The starting design is a nanobody (VHH) that sits against a largely helical face of a Clostridium anti-sigma factor antagonist.

Target sequence: MNVNIKDMEDKKYIQLIGNLDGNSSNDVTEQVLDILNENNNIVIDMGKCPYVSSAGLRSLLTIGKTIKLKSGHMNIINLSEDVKEIMEITGFSGIFKGFED

Starting nanobody: EVQVVESGGGLVQPGGSLRLSCAASGFIPPGDNDVIAWYRQAPGNQHERVAIINKGGRSLYPDSVKGRFTISRDNAKNTGYLQMNSLKSEDTAVYYCARLLFDFEGFDYSQYWGQGTQVTVSS

Co-folded model of the target and the binder:
Amino acid sequence: MNVNIKDMEDKKYIQLIGNLDGNSSNDVTEQVLDILNENNNIVIDMGKCPYVSSAGLRSLLTIGKTIKLKSGHMNIINLSEDVKEIMEITGFSGIFKGFED
Amino acid sequence: EVQVVESGGGLVQPGGSLRLSCAASGFIPPGDNDVIAWYRQAPGNQHERVAIINKGGRSLYPDSVKGRFTISRDNAKNTGYLQMNSLKSEDTAVYYCARLLFDFEGFDYSQYWGQGTQVTVSS
Repeated sequence: MNVNIKDMEDKKYIQLIGNLDGNSSNDVTEQVLDILNENNNIVIDMGKCPYVSSAGLRSLLTIGKTIKLKSGHMNIINLSEDVKEIMEITGFSGIFKGFED
Repeated sequence: EVQVVESGGGLVQPGGSLRLSCAASGFIPPGDNDVIAWYRQAPGNQHERVAIINKGGRSLYPDSVKGRFTISRDNAKNTGYLQMNSLKSEDTAVYYCARLLFDFEGFDYSQYWGQGTQVTVSS
């Protein structure tokens, strides 16, 4: 799992490359939470993240909780069809705005 | 605490059928969403999700089992089922049931896993 970070105008762009699972999710969470110390407005690009486990969903919830506590904003973009369907069926998409490309 | 127990595994010939059960016991707190999922693990492989169903009955399957496996649930009995038809040798694995309880207001979830039940498809 690689995490690429890029500054955009008023937000941080964060690209996740690889599976978001029990092996990667803690590291991804720590890196994103560190970014939230700089900017509460983030975009998470999951176009190269083909799989999300239950541990991965917990990581996204943790990030979302921190965003809400900081009055920030999080978009998740470029979900694969498989990951998008899992997020929809679990109700996860109802918490986060930005399933658009 | 919620406990999850799988049952219904066994030995079956190719083309045969099995029905797995996933019984939950204990207090299941009310939540925003309550999801049952089935995973399998063959020797040397990682876990593969083979079915998932939400509280409202919407279900999803990967292409490897679509049309052959059917997940269902009985909410009054706190039990999920996996009907496996047209079984192939590549379906041989330990099958695990997971119960995922999402609390979106609390930004948390709980997961409860069973011990696994062996399914062996062999002539």

Numbering runs sequentially along each chain, not by an antibody scheme. The binder's CDR1 and CDR2 gather around target Ile89 and Thr90, with a salt bridge to target Glu88 alongside. CDR3 lays Phe102, Phe104, Phe107 and Tyr109 across the target helix running from Ser54 to Lys68 and the neighbouring patch around Phe92 and Ile95. All structures here are models, and every binding outcome is predicted from them rather than measured.

The first mutant has glutamate in place of Gln111, and as a result predicted affinity holds. Either side chain at this CDR3 position hydrogen-bonds to target Ser54, whose hydroxyl can partner an amide or a carboxylate. Elsewhere, binder Phe102 gains contact with target Phe92 and binder Asn54 loses its bond to the target backbone. The starting design remains the incumbent.

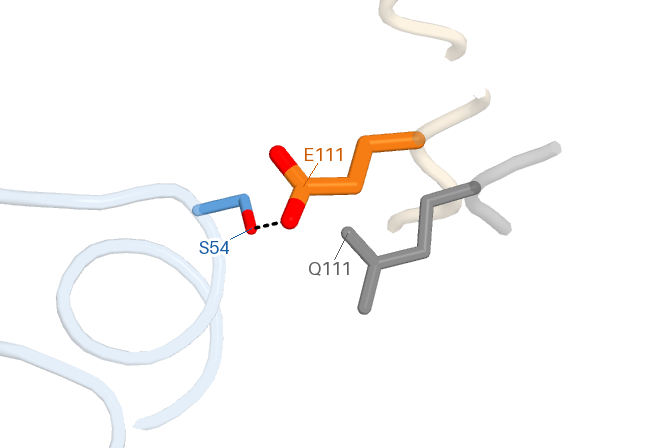
Glutamate in place of Gln111 beside target Ser54, with the old side chain gray, the new one orange and the target blue. Only one of the repeated predictions is pictured each time, with dashes for its possible hydrogen bonds; the text counts only contacts that most of the models share.

With tryptophan in place of Asn54, modelled affinity goes down. This CDR2 asparagine rests against target Ile89 and hydrogen-bonds to its backbone. The mutant gives no reliable pose, so it is only an inference that the indole cannot reproduce that close polar fit.

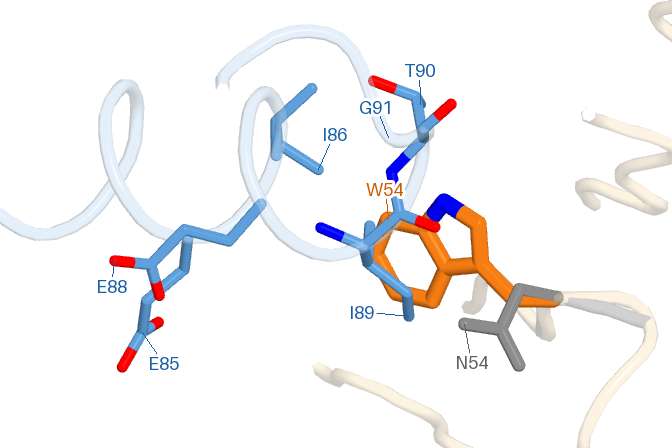
Tryptophan in place of Asn54, overlaid on the earlier pose near target Glu88, Ile89 and Thr90.

Threonine in place of Asn33 yields a binder predicted to match the incumbent. The CDR1 asparagine bonds to the backbone of target Ile89 and Thr90, whereas threonine only grazes Thr90. Either those bonds are worth little, or a new contact between binder Phe102 and target Phe92 compensates. Asn33 stays.

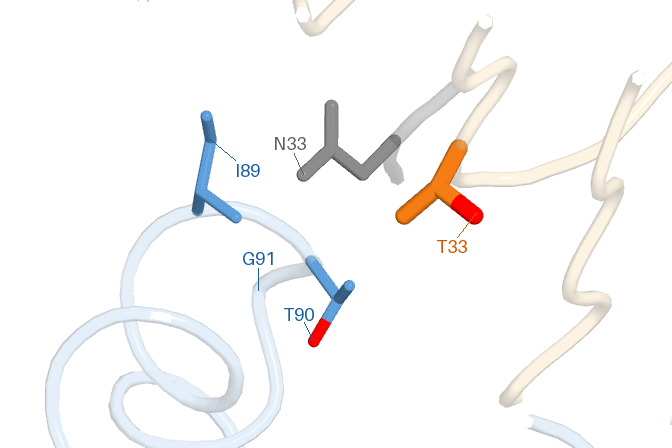
Threonine in place of Asn33, with target Ile89, Thr90 and Gly91.

Swapped into the incumbent, histidine in place of Leu60 boosts predicted binding. The CDR2 leucine lies against target Glu85 and Ile89, while histidine contacts Asp82, Glu85 and Ile86 and hydrogen-bonds to Asp82. A polar ring plausibly suits this acidic stretch better than a hydrocarbon does.

The neighbours adjust too. Binder Arg49 reaches target Tyr51 and the Val52 backbone, binder Arg58 adds a salt bridge to target Glu85, and binder Asn33 lets go of target Thr90. His60 is carried forward.

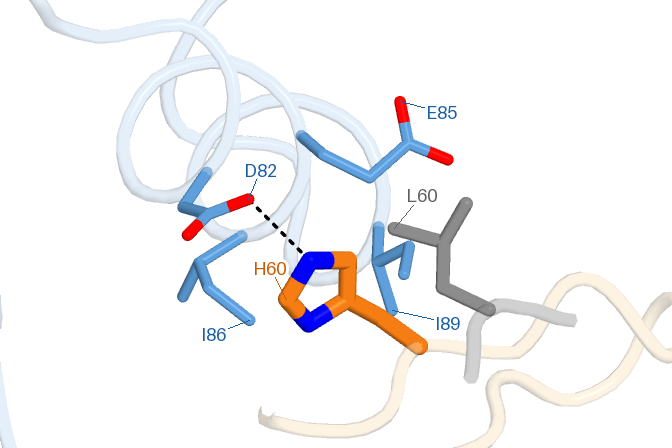
Histidine in place of Leu60, with target Asp82, Glu85, Ile86 and Ile89.

As a result of putting leucine in place of Phe102, computed affinity is about unchanged. The ring touches target Thr90 and Phe92 in the incumbent, and leucine touches Gly91 and Ile95 instead. Binder Phe104 loses some packing while Tyr109 picks up target Leu57, suggesting that CDR3 can resettle around a smaller hydrophobe. Phe102 is retained.

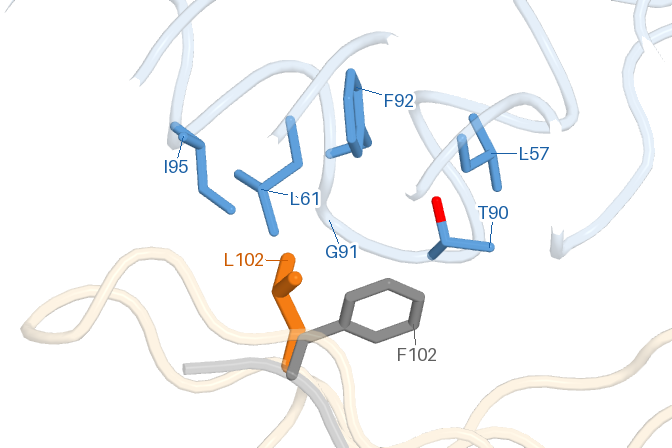
Leucine in place of Phe102, with target Thr90, Gly91, Phe92 and Ile95.

With lysine in place of the binder's Arg58, predicted affinity holds steady. Lysine keeps the salt bridge to target Glu88 and the contact with Ile89, but gives up the bridge to Glu85. A long, positive side chain seems sufficient at this CDR2 position, and the incumbent stands.

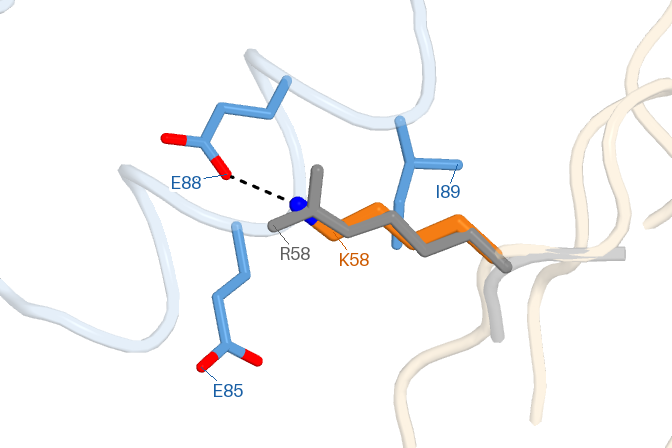
Lysine in place of binder Arg58, with target Glu85, Glu88 and Ile89.

Valine in place of Ile53 gives a binder that models as equivalent to the incumbent. Both residues make only glancing contact with target Ile89, so trimming a carbon here in CDR2 probably removes little from the interface. Binder Val35 gains contact with target Thr90, but the substitution is not kept.

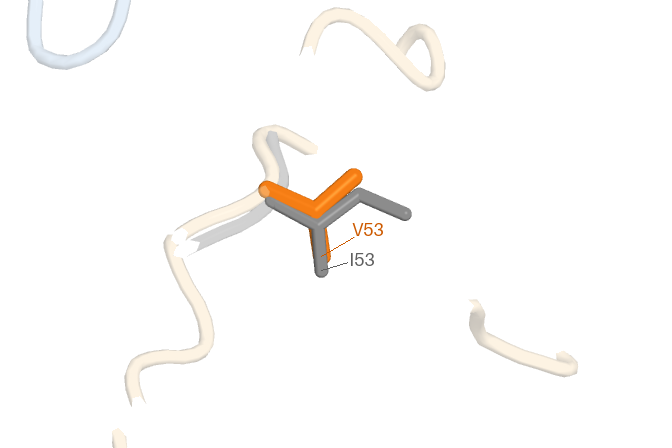
Valine in place of Ile53, with no target residue close enough to draw.

Introducing proline in place of Asp108 severely impairs predicted binding. The aspartate only brushes target Arg58 and Leu61, so its direct contacts hardly explain the drop, and the mutant cannot be placed with confidence. Proline restricts the backbone and removes its amide hydrogen, which may distort CDR3 between the binder's Phe107 and Tyr109.

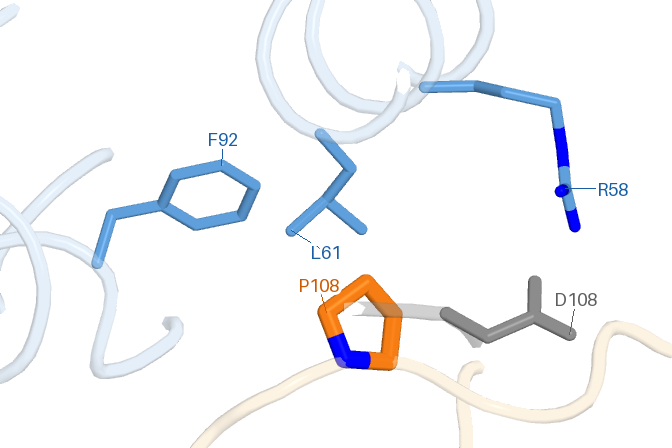
Proline in place of Asp108, overlaid on the earlier pose with target Arg58, Leu61 and Phe92.

As a result of putting tryptophan in place of Ile52, expected affinity decreases sharply. The CDR2 isoleucine makes a compact hydrophobic contact with target Ile89. No trustworthy pose emerges for the mutant, but a reasonable guess is that the much larger ring has no room there.

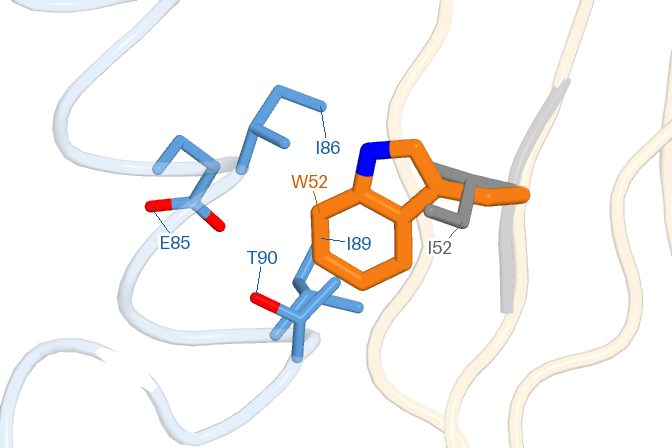
Tryptophan in place of Ile52, overlaid on the earlier pose with target Glu85, Ile86, Ile89 and Thr90.

With glutamate in place of Asp108, predicted affinity goes up. Aspartate skims target Arg58 and Leu61, and glutamate skims Leu61 and Lys65, so the contacts offer no firm explanation. The extra methylene may bring the negative charge nearer that lysine without constraining the loop as proline would. Glu108 joins His60 in the incumbent.

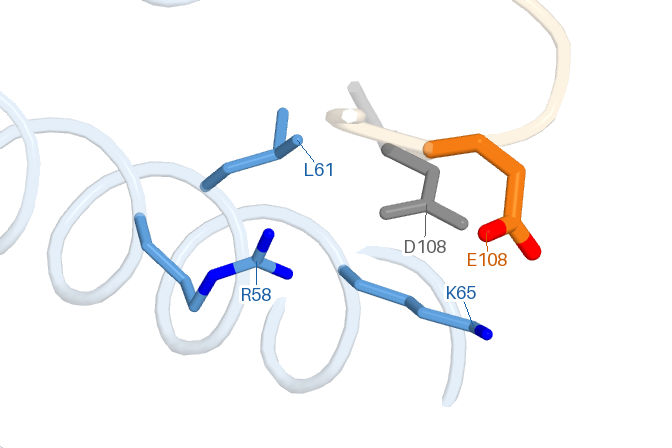
Glutamate in place of Asp108, with target Arg58, Leu61 and Lys65.

Isoleucine in place of Asn54 yields a binder predicted to be far looser. Its pose is uncertain, but an isoleucine side chain cannot supply asparagine's hydrogen bond to the backbone of target Ile89. Since tryptophan also loses ground here, the position appears to need a small polar group, even beside a hydrophobic target residue.

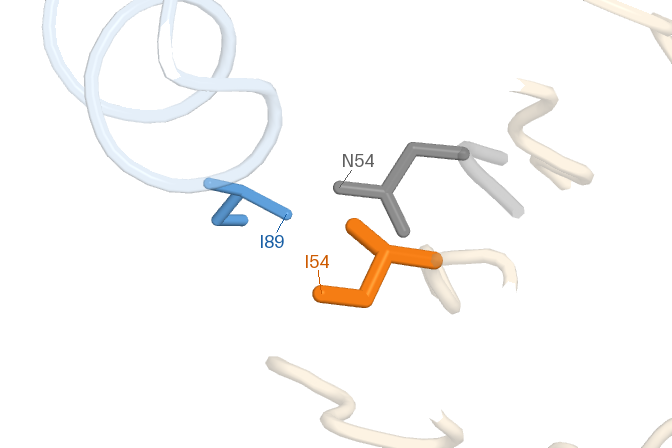
Isoleucine in place of Asn54, beside target Ile89.

Swapped into the current incumbent, glutamate in place of Gln111 again leaves predicted binding about the same. This time the hydrogen bond to target Ser54 gives way to faint contact with target Ser54 and Arg58, and binder Tyr109 loses its bond to the Ser54 backbone. Neither bond seems decisive, and Gln111 stays.

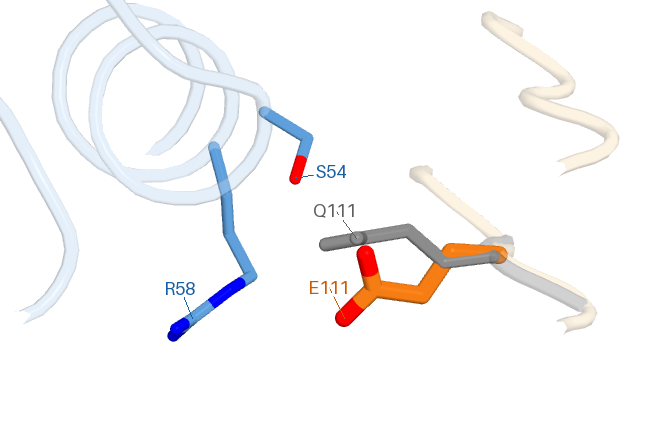
Glutamate in place of Gln111, with target Ser54 and Arg58.

As a result of putting tryptophan in place of Phe107, modelled affinity increases. Both rings lie against target Leu61, Gly64, Lys65, Lys68 and Ile95, and only phenylalanine reaches Phe99, so the gain does not come from additional partners. More likely, the broader indole better fills the hollow that glycine leaves on the helix surface. Trp107 is carried forward.

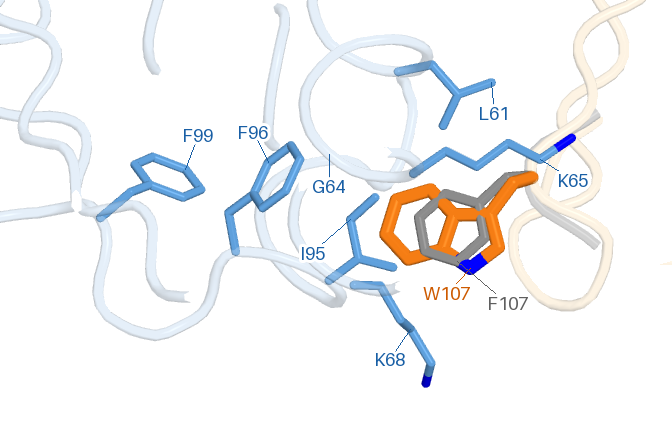
Tryptophan in place of Phe107, with target Leu61, Gly64, Lys65, Lys68 and Ile95.

With tyrosine in place of Phe104, computed affinity goes down. Phenylalanine nestles among target Leu61, Thr90, Gly91, Phe92 and Ile95. Tyrosine gains a hydrogen bond to the Thr90 backbone but keeps its packing only with Gly91 and Ile95. Accommodating the hydroxyl apparently costs more than the new bond repays, and Phe104 stays.

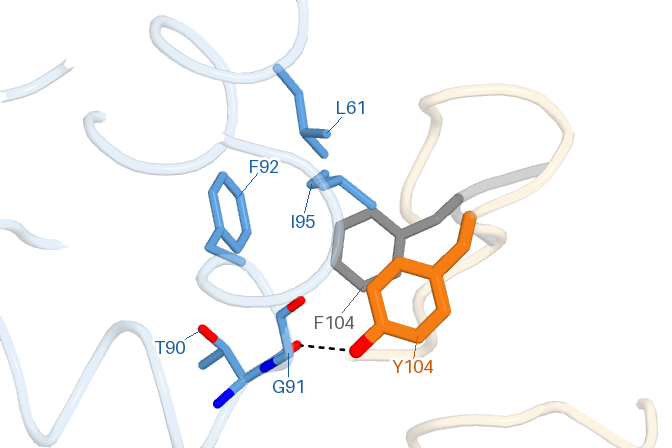
Tyrosine in place of Phe104, with target Leu61, Thr90, Gly91, Phe92 and Ile95.

Alanine in place of Trp107 yields a much looser binder in the prediction. Of the whole site that the indole covers, the methyl group reaches only target Lys65. Binder Tyr39 also loses its bond to the target Ser54 backbone, and binder Tyr109 loses contact with target Leu57 and its backbone bond to target Arg58. The large ring therefore seems both to fill its own site and to steady the surrounding interface.

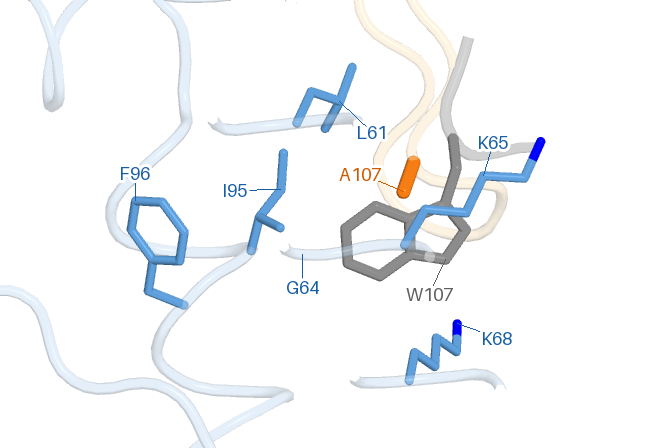
Alanine in place of Trp107, with target Leu61, Gly64, Lys65, Lys68 and Ile95.

Brought into the incumbent, methionine in place of Tyr109 boosts predicted binding. It gives up tyrosine's hydrogen bond and packing at target Ser54, keeps target Leu57 and Arg58, and adds Leu61. The bond from its own backbone to that arginine survives. Nearby, binder Leu100 now touches target Ser54, while binder Phe102 leaves target Leu57. A flexible, nonpolar chain may simply fit these leucines better than a rigid phenol. Met109 is kept.

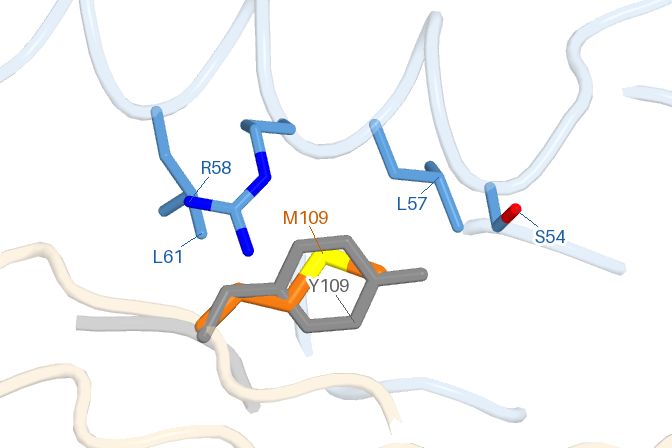
Methionine in place of Tyr109, with target Ser54, Leu57, Arg58 and Leu61.

As a result of putting valine in place of Asp32, expected affinity is essentially unchanged. Neither residue at this CDR1 position keeps a consistent contact with the target, which probably explains the tolerance. Binder Phe102 regains target Leu57, while binder Val35 and Met109 lose target Thr90 and Leu61, respectively. The incumbent stands.

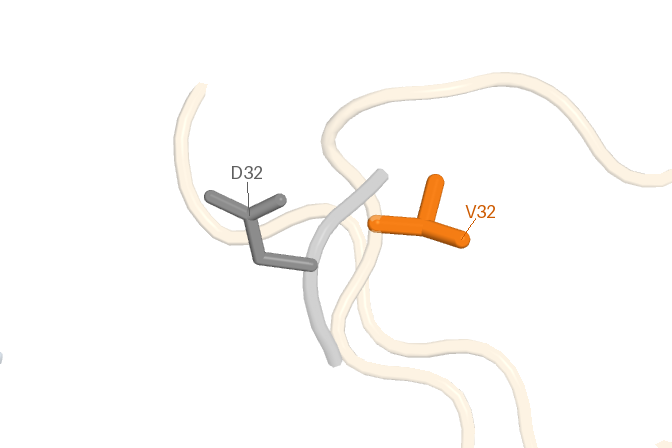
Valine in place of Asp32, with no target residue near enough to show.

The best design overall carries His60, Trp107, Glu108 and Met109. It is predicted to bind far better than the start, and its interface is modelled with confidence. In that model, binder Glu108 forms a salt bridge with target Lys65, and binder Trp107 also reaches target Phe96.

Final nanobody: EVQVVESGGGLVQPGGSLRLSCAASGFIPPGDNDVIAWYRQAPGNQHERVAIINKGGRSHYPDSVKGRFTISRDNAKNTGYLQMNSLKSEDTAVYYCARLLFDFEGWEMSQYWGQGTQVTVSS

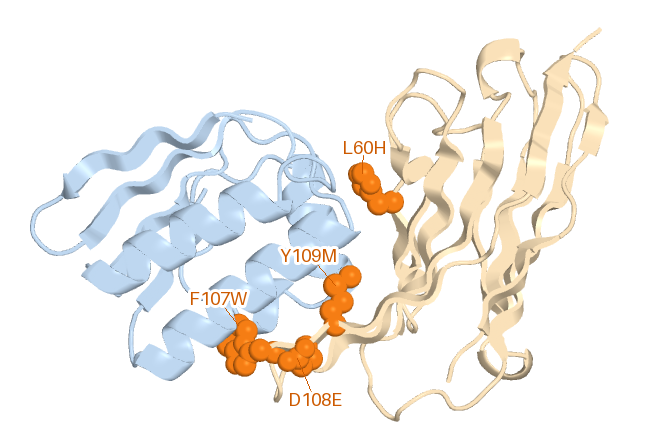
The whole final complex, with the target pale blue, the binder pale orange and the side chains that differ from the start as orange spheres.

If you are designing against this face, the predictions favor hydrophobic coverage of target Leu57, Leu61, Phe92 and Ile95 by CDR3. That means a large aromatic at binder position 107, with tryptophan the best of those tried, phenylalanine over tyrosine at 104, and a flexible hydrophobe such as methionine at 109. At both 104 and 109, the preferred residue is the one without the side-chain hydrogen bond. Binder position 108 does best with glutamate, within reach of target Lys65.

In CDR2, the models favor a compact hydrophobe at 52 and asparagine at 54, both against target Ile89. The target's acidic Asp82, Glu85 and Glu88 are well met by histidine at binder position 60 and either arginine or lysine at 58. Binder positions 32, 33, 53, 102 and 111 tolerate the substitutions tried, without predicted gain. The changes to avoid, on these predictions, are tryptophan's bulk at 52, hydrophobic replacements at 54, a hydroxyl on the ring at 104, a tiny side chain at 107 and proline at 108.